# Designing a Helical Binder against TusB

The target is the sulfurtransferase complex subunit TusB from Hahella.

Target sequence: MVLHIFNKGIRHRELLKTCAELIGPDDSLLLIEDGVIWAKEHRENALIQGLLDAGVKVYALKEDLMARGIAAADAIAIADYAQFVELTERHPRSVSWF

Starting binder sequence: SRADEIREIKGLIAKVERLIRRLEREIAAIRAAGGGSPKAKREIQILRDKIEVNEILLRHLRAELAAQ

Predicted complex (target, then binder):
Amino acid sequence: MVLHIFNKGIRHRELLKTCAELIGPDDSLLLIEDGVIWAKEHRENALIQGLLDAGVKVYALKEDLMARGIAAADAIAIADYAQFVELTERHPRSVSWF
Amino acid sequence: SRADEIREIKGLIAKVERLIRRLEREIAAIRAAGGGSPKAKREIQILRDKIEVNEILLRHLRAELAAQ
Repeated sequence: MVLHIFNKGIRHRELLKTCAELIGPDDSLLLIEDGVIWAKEHRENALIQGLLDAGVKVYALKEDLMARGIAAADAIAIADYAQFVELTERHPRSVSWF
Repeated sequence: SRADEIREIKGLIAKVERLIRRLEREIAAIRAAGGGSPKAKREIQILRDKIEVNEILLRHLRAELAAQ
């Protein structure tokens, strides 16, 4: 189980694609900072939908969503700071995609 | 309430700081035990990656506390 942290926005779709190719079904993706843009409902958000379909847990950080005025799609879990800490504790490995 | 939020953020900061120090001690222990093997280097890298994520979390928590 790996926790993947992703902070890049729309201009870094290729990095998200690489991340998505390496994520396993028991891993989690946490979107932070500009990366929370990927939590939006969007008809062409195939990368995030593909992860959700594969059973990957996808989270977006509440404070970053609020700061950017972004409403997360229903399938995205909203994580506060306590849940961010819990995610780091539950996953034996954590990696950042910065 | 704001007071409850501040107390919670401070508690989380202390918890993350303690975890980072524990991870740093684990790296030091692997190095002291002859940490040059490929297995030891992989274990150290896993711990370094985890420290990096927790340092990102710590910066977010500190920024949130300062904004209160």

Every structure and every binding effect described here was computed, not measured.

1. Once I46V/L57M was introduced, the binder was predicted to become a much weaker binder than the starting design, which remained the current lead. Both residues sit on the binder's second helix. In the lead, I46 lay against the target's R93, and L57 rested on F84 and V85, two greasy residues of a target helix. For the replacements, the model could not settle on a reliable position. Valine is smaller than isoleucine and may have covered R93 less well, but the two changes were made together, so neither can be singled out.

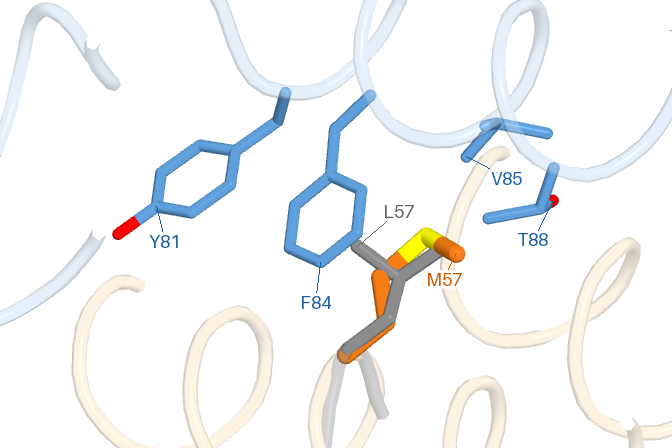
Close-up of L57M, with the old side chain in gray, the new one in orange and the target's Y81, F84, V85 and T88 in blue. The close-ups each come from a single predicted structure, whose polar contacts are dashed; some don't hold up in repeat predictions, and the text doesn't count them.

2. Consider I56W, a single replacement on the second helix. It was predicted to hurt binding to the target, and the current lead stayed unchanged. I56 had made a greasy contact with F98, in a loop near the end of the target chain. Tryptophan is also greasy but much larger, and no dependable placement was predicted for it. A likely reason is that the space beside F98 suits a medium-sized side chain better than a bulky one.

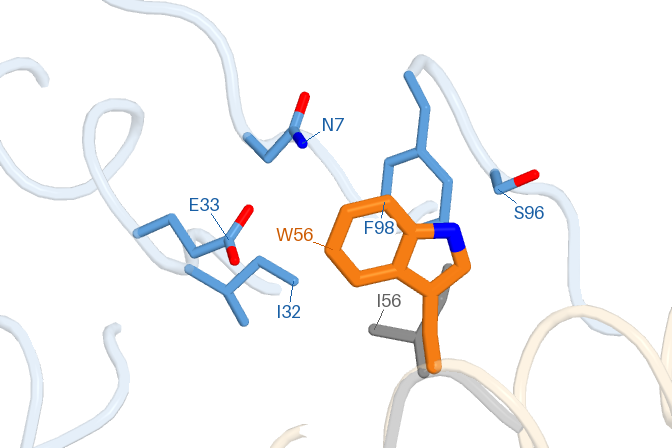
Close-up of I56W, with the target's N7, I32, E33, S96 and F98.

3. As for E64H on this binder, the design was predicted to bind the target more tightly than the current lead, and it became the new lead. Position 64 lies near the end of the second helix, against the target's Y81. Glutamate touched that tyrosine before, and histidine touched it afterwards, so the partner stayed the same while the chemistry changed. Histidine brings an aromatic ring in place of a negative charge, which probably makes it a better neighbor for the aromatic Y81.

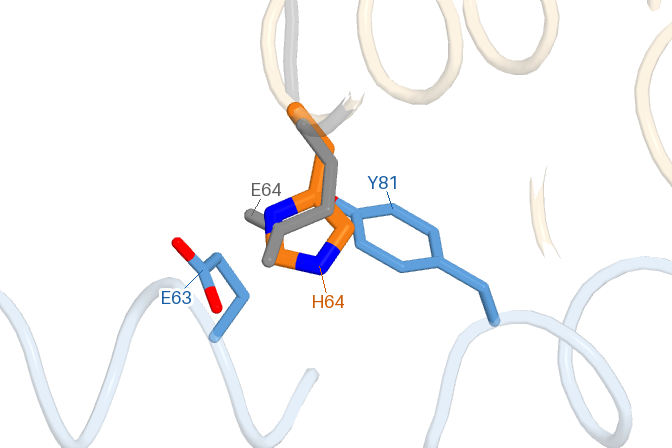
Close-up of E64H, with the target's E63 and Y81.

4. Once V16L/L61K was introduced into the lead carrying H64, the binder was predicted to become a much weaker one, and the replacements were dropped. V16, on the first helix, had only grazed the target's V85. L61, on the second helix, had pressed against Y81. Neither new side chain could be placed with confidence. Lysine puts a positive charge where a greasy side chain had met an aromatic ring, which may explain much of the loss, although V16L was not tested separately here.

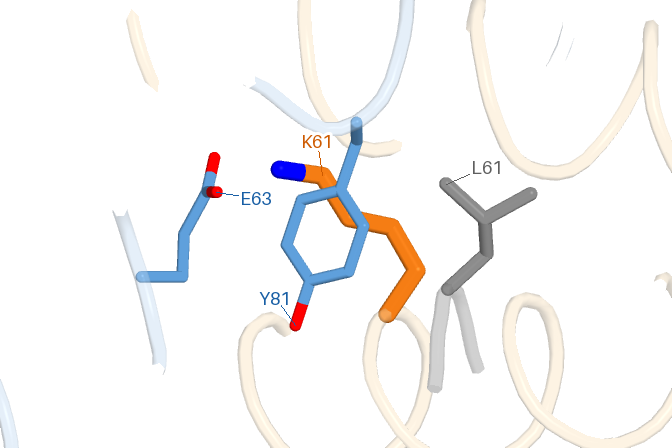
Close-up of L61K, with the target's E63 and Y81.

5. Next comes L12W/I46E/V53I, a triple replacement. It was predicted to hurt binding to the target badly, so the current lead was kept. On the first helix, L12 had contacted the target's Y81 and A82. On the second, I46 had covered R93, and V53 had nestled against I5, S94 and V95. All three contacts lost their reliable placement. Tryptophan is far larger than leucine and may not have fitted beside Y81 and A82, but the design cannot show which replacement did the damage.

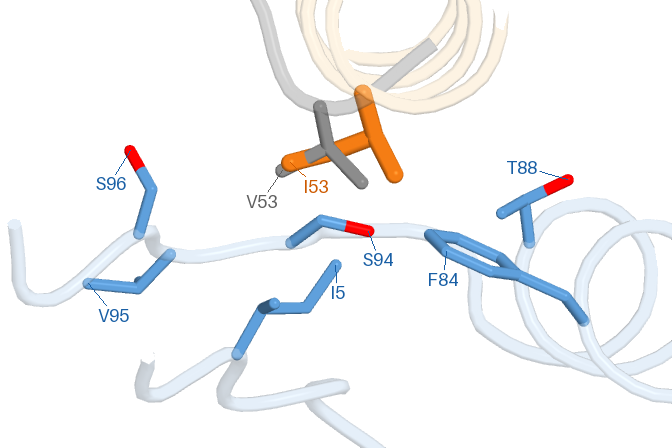
Close-up of V53I, with the target's I5, F84, T88, S94, V95 and S96.

6. As for H60F on this binder, the design was predicted to bind the target far more loosely than the current lead, which was retained. H60, on the second helix, had done two jobs: it hydrogen-bonded to the target's E33 and also lay against E33 and Y81. Phenylalanine keeps an aromatic ring but cannot form a side-chain hydrogen bond with E33. That lost polar partner is the likeliest reason for the drop, though the new side chain's position was itself uncertain.

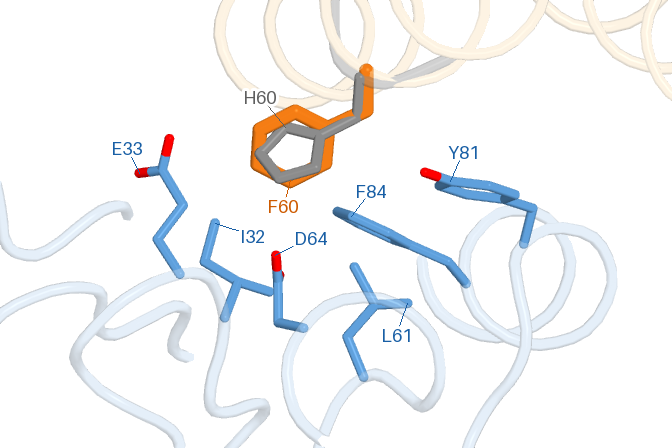
Close-up of H60F, with the target's I32, E33, L61, D64, Y81 and F84.

7. Once E52Y/V53Q/I56F was introduced, the binder was predicted to become a much weaker binder than the current lead, and none of the three was carried forward. All sit on the second helix. E52 had hydrogen-bonded to the target's S96; Y52 instead lay against S96 and F98. Q53 gained hydrogen bonds to S94 and to the backbone of L3 and V95, while losing V53's greasy contact with V95. F56 kept F98 and added I32. The contacts look plentiful, so they do not by themselves explain the result.

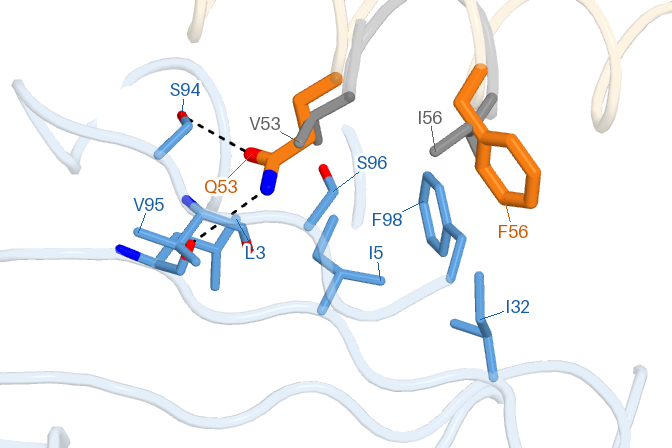
Close-up of V53Q and I56F, with the target's L3, I5, I32, S94, V95, S96 and F98.

8. Consider A28E/N54L. It was predicted to help binding to the target, and both replacements joined H64 in the new lead. Position 28, on the first helix, had no steady target contact before or after. On the second helix, N54 had only brushed the target's T88, whereas L54 rested firmly against it. Nearby, K50 gained contact with T88 and a hydrogen bond to S94, and V53 reached S96. Leucine's greasier side chain probably suits T88's methyl group, but the pair was not separated.

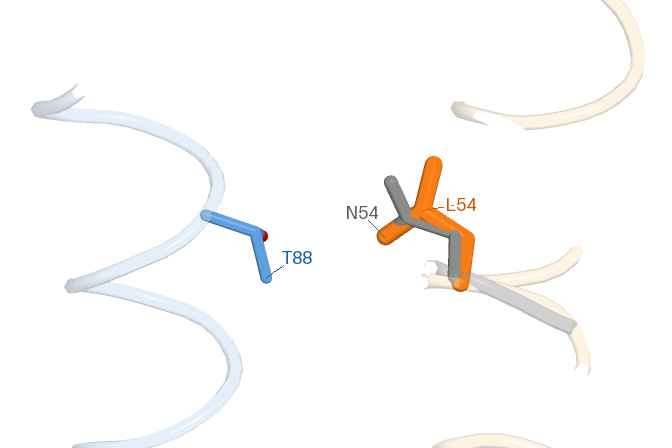
Close-up of N54L, with the target's T88.

9. As for L12F on this binder, the design was predicted to bind the target far more loosely than the current lead, and leucine was kept. L12 sits on the first helix and had filled the space against the target's Y81 and A82. Phenylalanine is also greasy, yet no trustworthy position was predicted for it. Since this was the only replacement, the loss belongs to position 12, and the ring's greater bulk is a plausible cause.

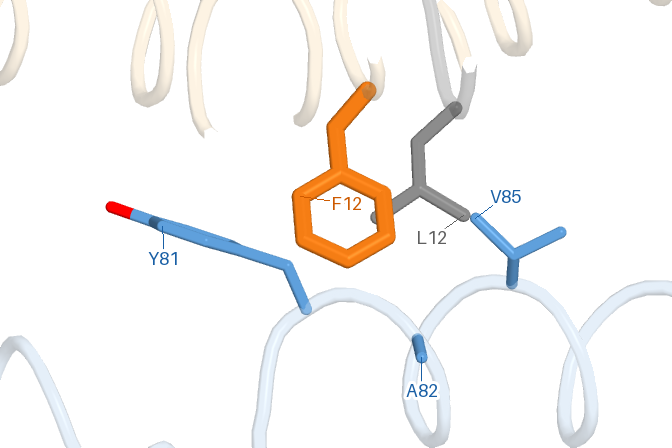
Close-up of L12F, with the target's Y81, A82 and V85.

10. Once L12E/I46G/L57Y was introduced, the binder was predicted to become a much weaker one than the current lead, which was left as it was. L12 had met the target's Y81 and A82, I46 had met R93, and L57 had met F84 and V85. None of the new residues was placed reliably. Glutamate brings a charge into a greasy contact, and glycine has no side chain with which to cover R93. Either could have contributed, but the three effects cannot be divided.

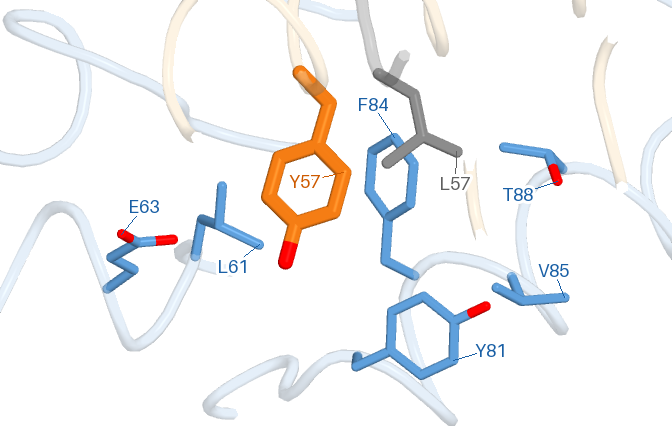
Close-up of L57Y, with the target's L61, E63, Y81, F84, V85 and T88.

11. Next is G35S/K39E/Q45A. It was predicted to leave binding to the target about the same, so the current lead was not replaced. G35 lies in the loop joining the binder's helices, while K39 and Q45 lie on the second helix. None had a steady target contact before or after, which probably explains why the changes had so little effect, even though K39E reverses a charge.

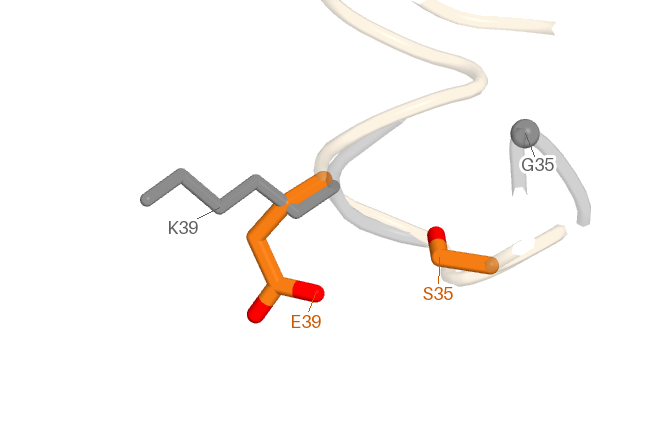
Close-up of G35S and K39E, with the old binder laid onto the new pose and no target residue close enough to be drawn.

12. As for V16L/K50R/I56V on this binder, the design was predicted to bind the target far more loosely than the current lead, and it was set aside. L16 now rested on the target's V85, and V56 still touched F98. At position 50, however, lysine had hydrogen-bonded to S94 and to the backbone of T88 and H91; arginine merely grazed that area. Contacts from D49 and V53 to V95, and from E52 to S96, also disappeared. Arginine's larger head group may have fitted poorly here, though the replacements were not tested apart.

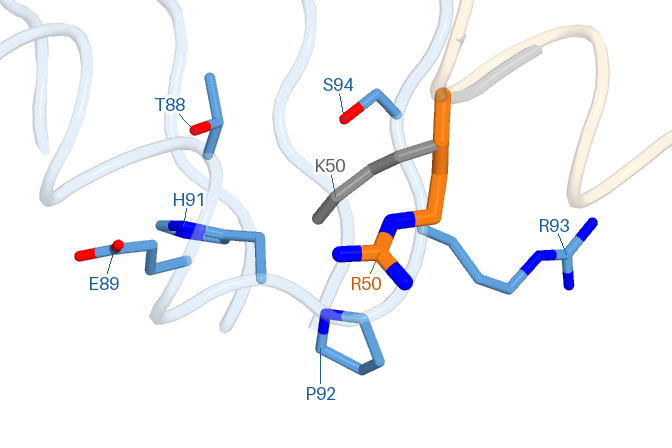
Close-up of K50R, with the target's T88, E89, H91, P92, R93 and S94.

13. Once L12F/K15Q/V16L was introduced, the binder was predicted to become a much weaker binder than the current lead, which stood. All three lie on the first helix. L12 had contacted the target's Y81 and A82, K15 had paired its positive charge with the negative E89, and V16 had barely reached V85. No new side chain was placed dependably. L12F had already been predicted to be harmful alone, and glutamine, being uncharged, could not replace the salt bridge to E89.

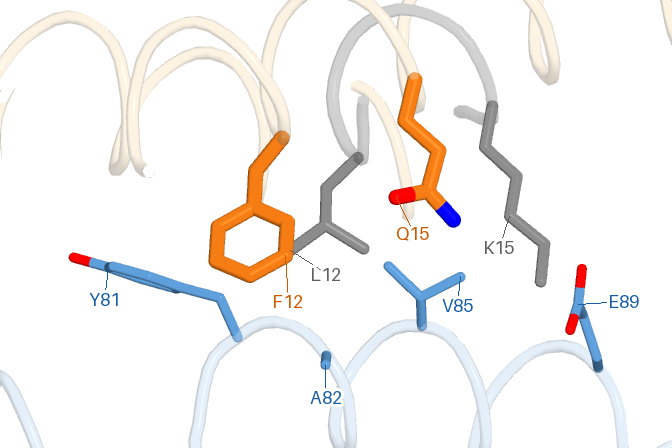
Close-up of L12F and K15Q, with the target's Y81, A82, V85 and E89.

14. Consider L19F/E26K/K39E. It was predicted to help binding to the target, and all three replacements were carried into the new lead. On the first helix, L19 had hardly reached the target's E89, while F19 lay against both T88 and E89. Positions 26 and 39 had no steady target contact before or after. The larger phenylalanine probably covers more of the target, but the gain was not isolated to it.

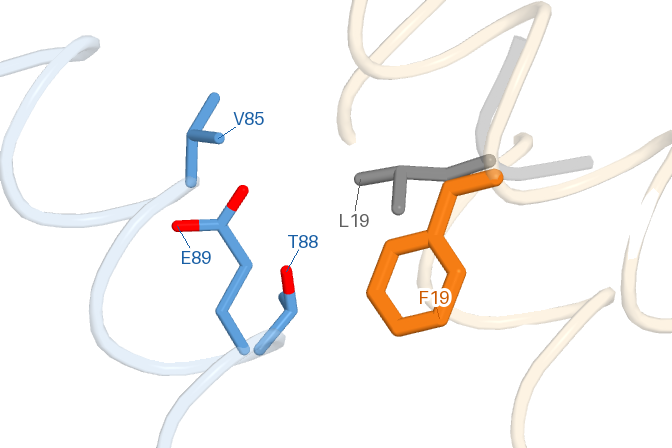
Close-up of L19F, with the target's V85, T88 and E89.

15. As for L61I on this binder, the design was predicted to bind the target more loosely than the current lead, so leucine stayed. On the second helix, both L61 and I61 pressed against the target's Y81. The two side chains are equally greasy and differ only in shape, and the contacts do not explain the loss.

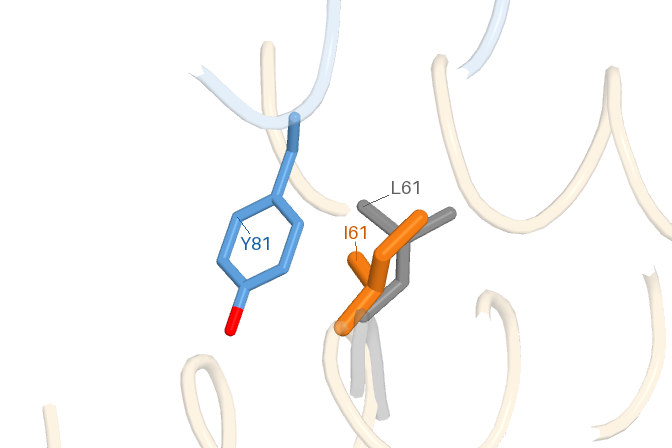
Close-up of L61I, with the target's Y81.

16. Once K15Y/I46V/K50R was introduced, the binder was predicted to become a weaker binder than the current lead, and the lead was kept. Y15 touched the target's V85 and hydrogen-bonded to E89, but gave up the salt bridge. V46 still covered R93. R50 lost its predecessor's bonds to S94 and the backbone of H91, and the contacts of D49, E52 and V53 with V95 and S96 vanished again. K50R accompanied that same loss in an earlier design, so it is a reasonable suspect, not a proven one.

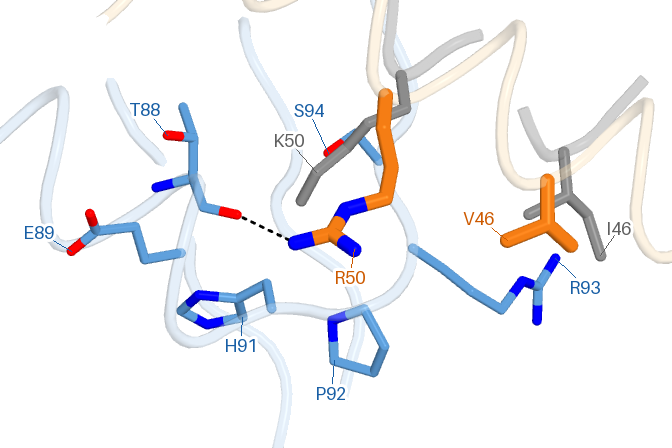
Close-up of K50R and I46V, with the target's T88, E89, H91, P92, R93 and S94.

The best design overall was therefore the one from paragraph 14, which carries L19F, E26K, A28E, K39E, N54L and E64H. It was predicted to bind far more tightly than the starting design.

Best binder sequence: SRADEIREIKGLIAKVERFIRRLERKIEAIRAAGGGSPEAKREIQILRDKIEVLEILLRHLRAHLAAQ

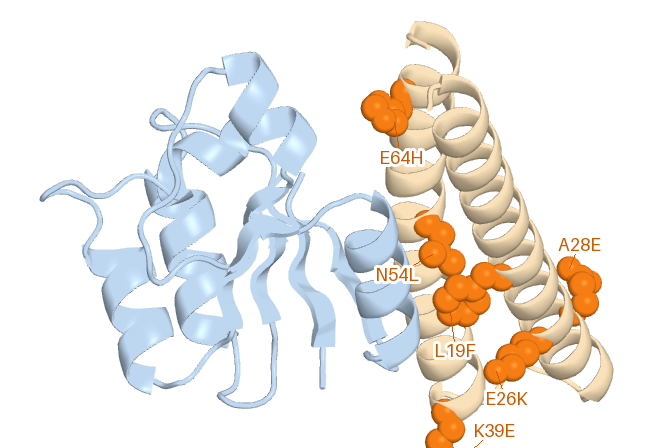
The whole final complex, with the target in pale blue, the binder in pale orange and the side chains that differ from the start as orange spheres.

**What this target wants from a binder**

The predictions favor two binder helices that share the work. Around the target's Y81, A82, F84 and V85, they favor greasy side chains of leucine's size and shape at 12, 57 and 61. The evidence is firmest at 12 and 61, where single replacements were predicted to weaken binding; at 57, every replacement came with others. Histidine is favored at 60, where it can bond to E33, and at 64, beside Y81.

Along the target's edge, V53 and I56 supply greasy contacts to I5, V95 and F98, while E52 bonds to S96. I46 covers R93. Lysine looks best at 50, where it reaches S94 and the backbone of T88 and H91, and at 15, where its charge meets E89. Leucine at 54 and phenylalanine at 19 add cover over T88, although each arrived with other replacements.

The predictions advise against extra bulk at 12 or tryptophan at 56, and against losing the hydrogen bond at 60. They also give reason for caution about charge at 12 or 61 and arginine at 50, though those were tested only in combination. One untested weakness remains: the binder's R42 sits close to the target's R93, and like charges repel.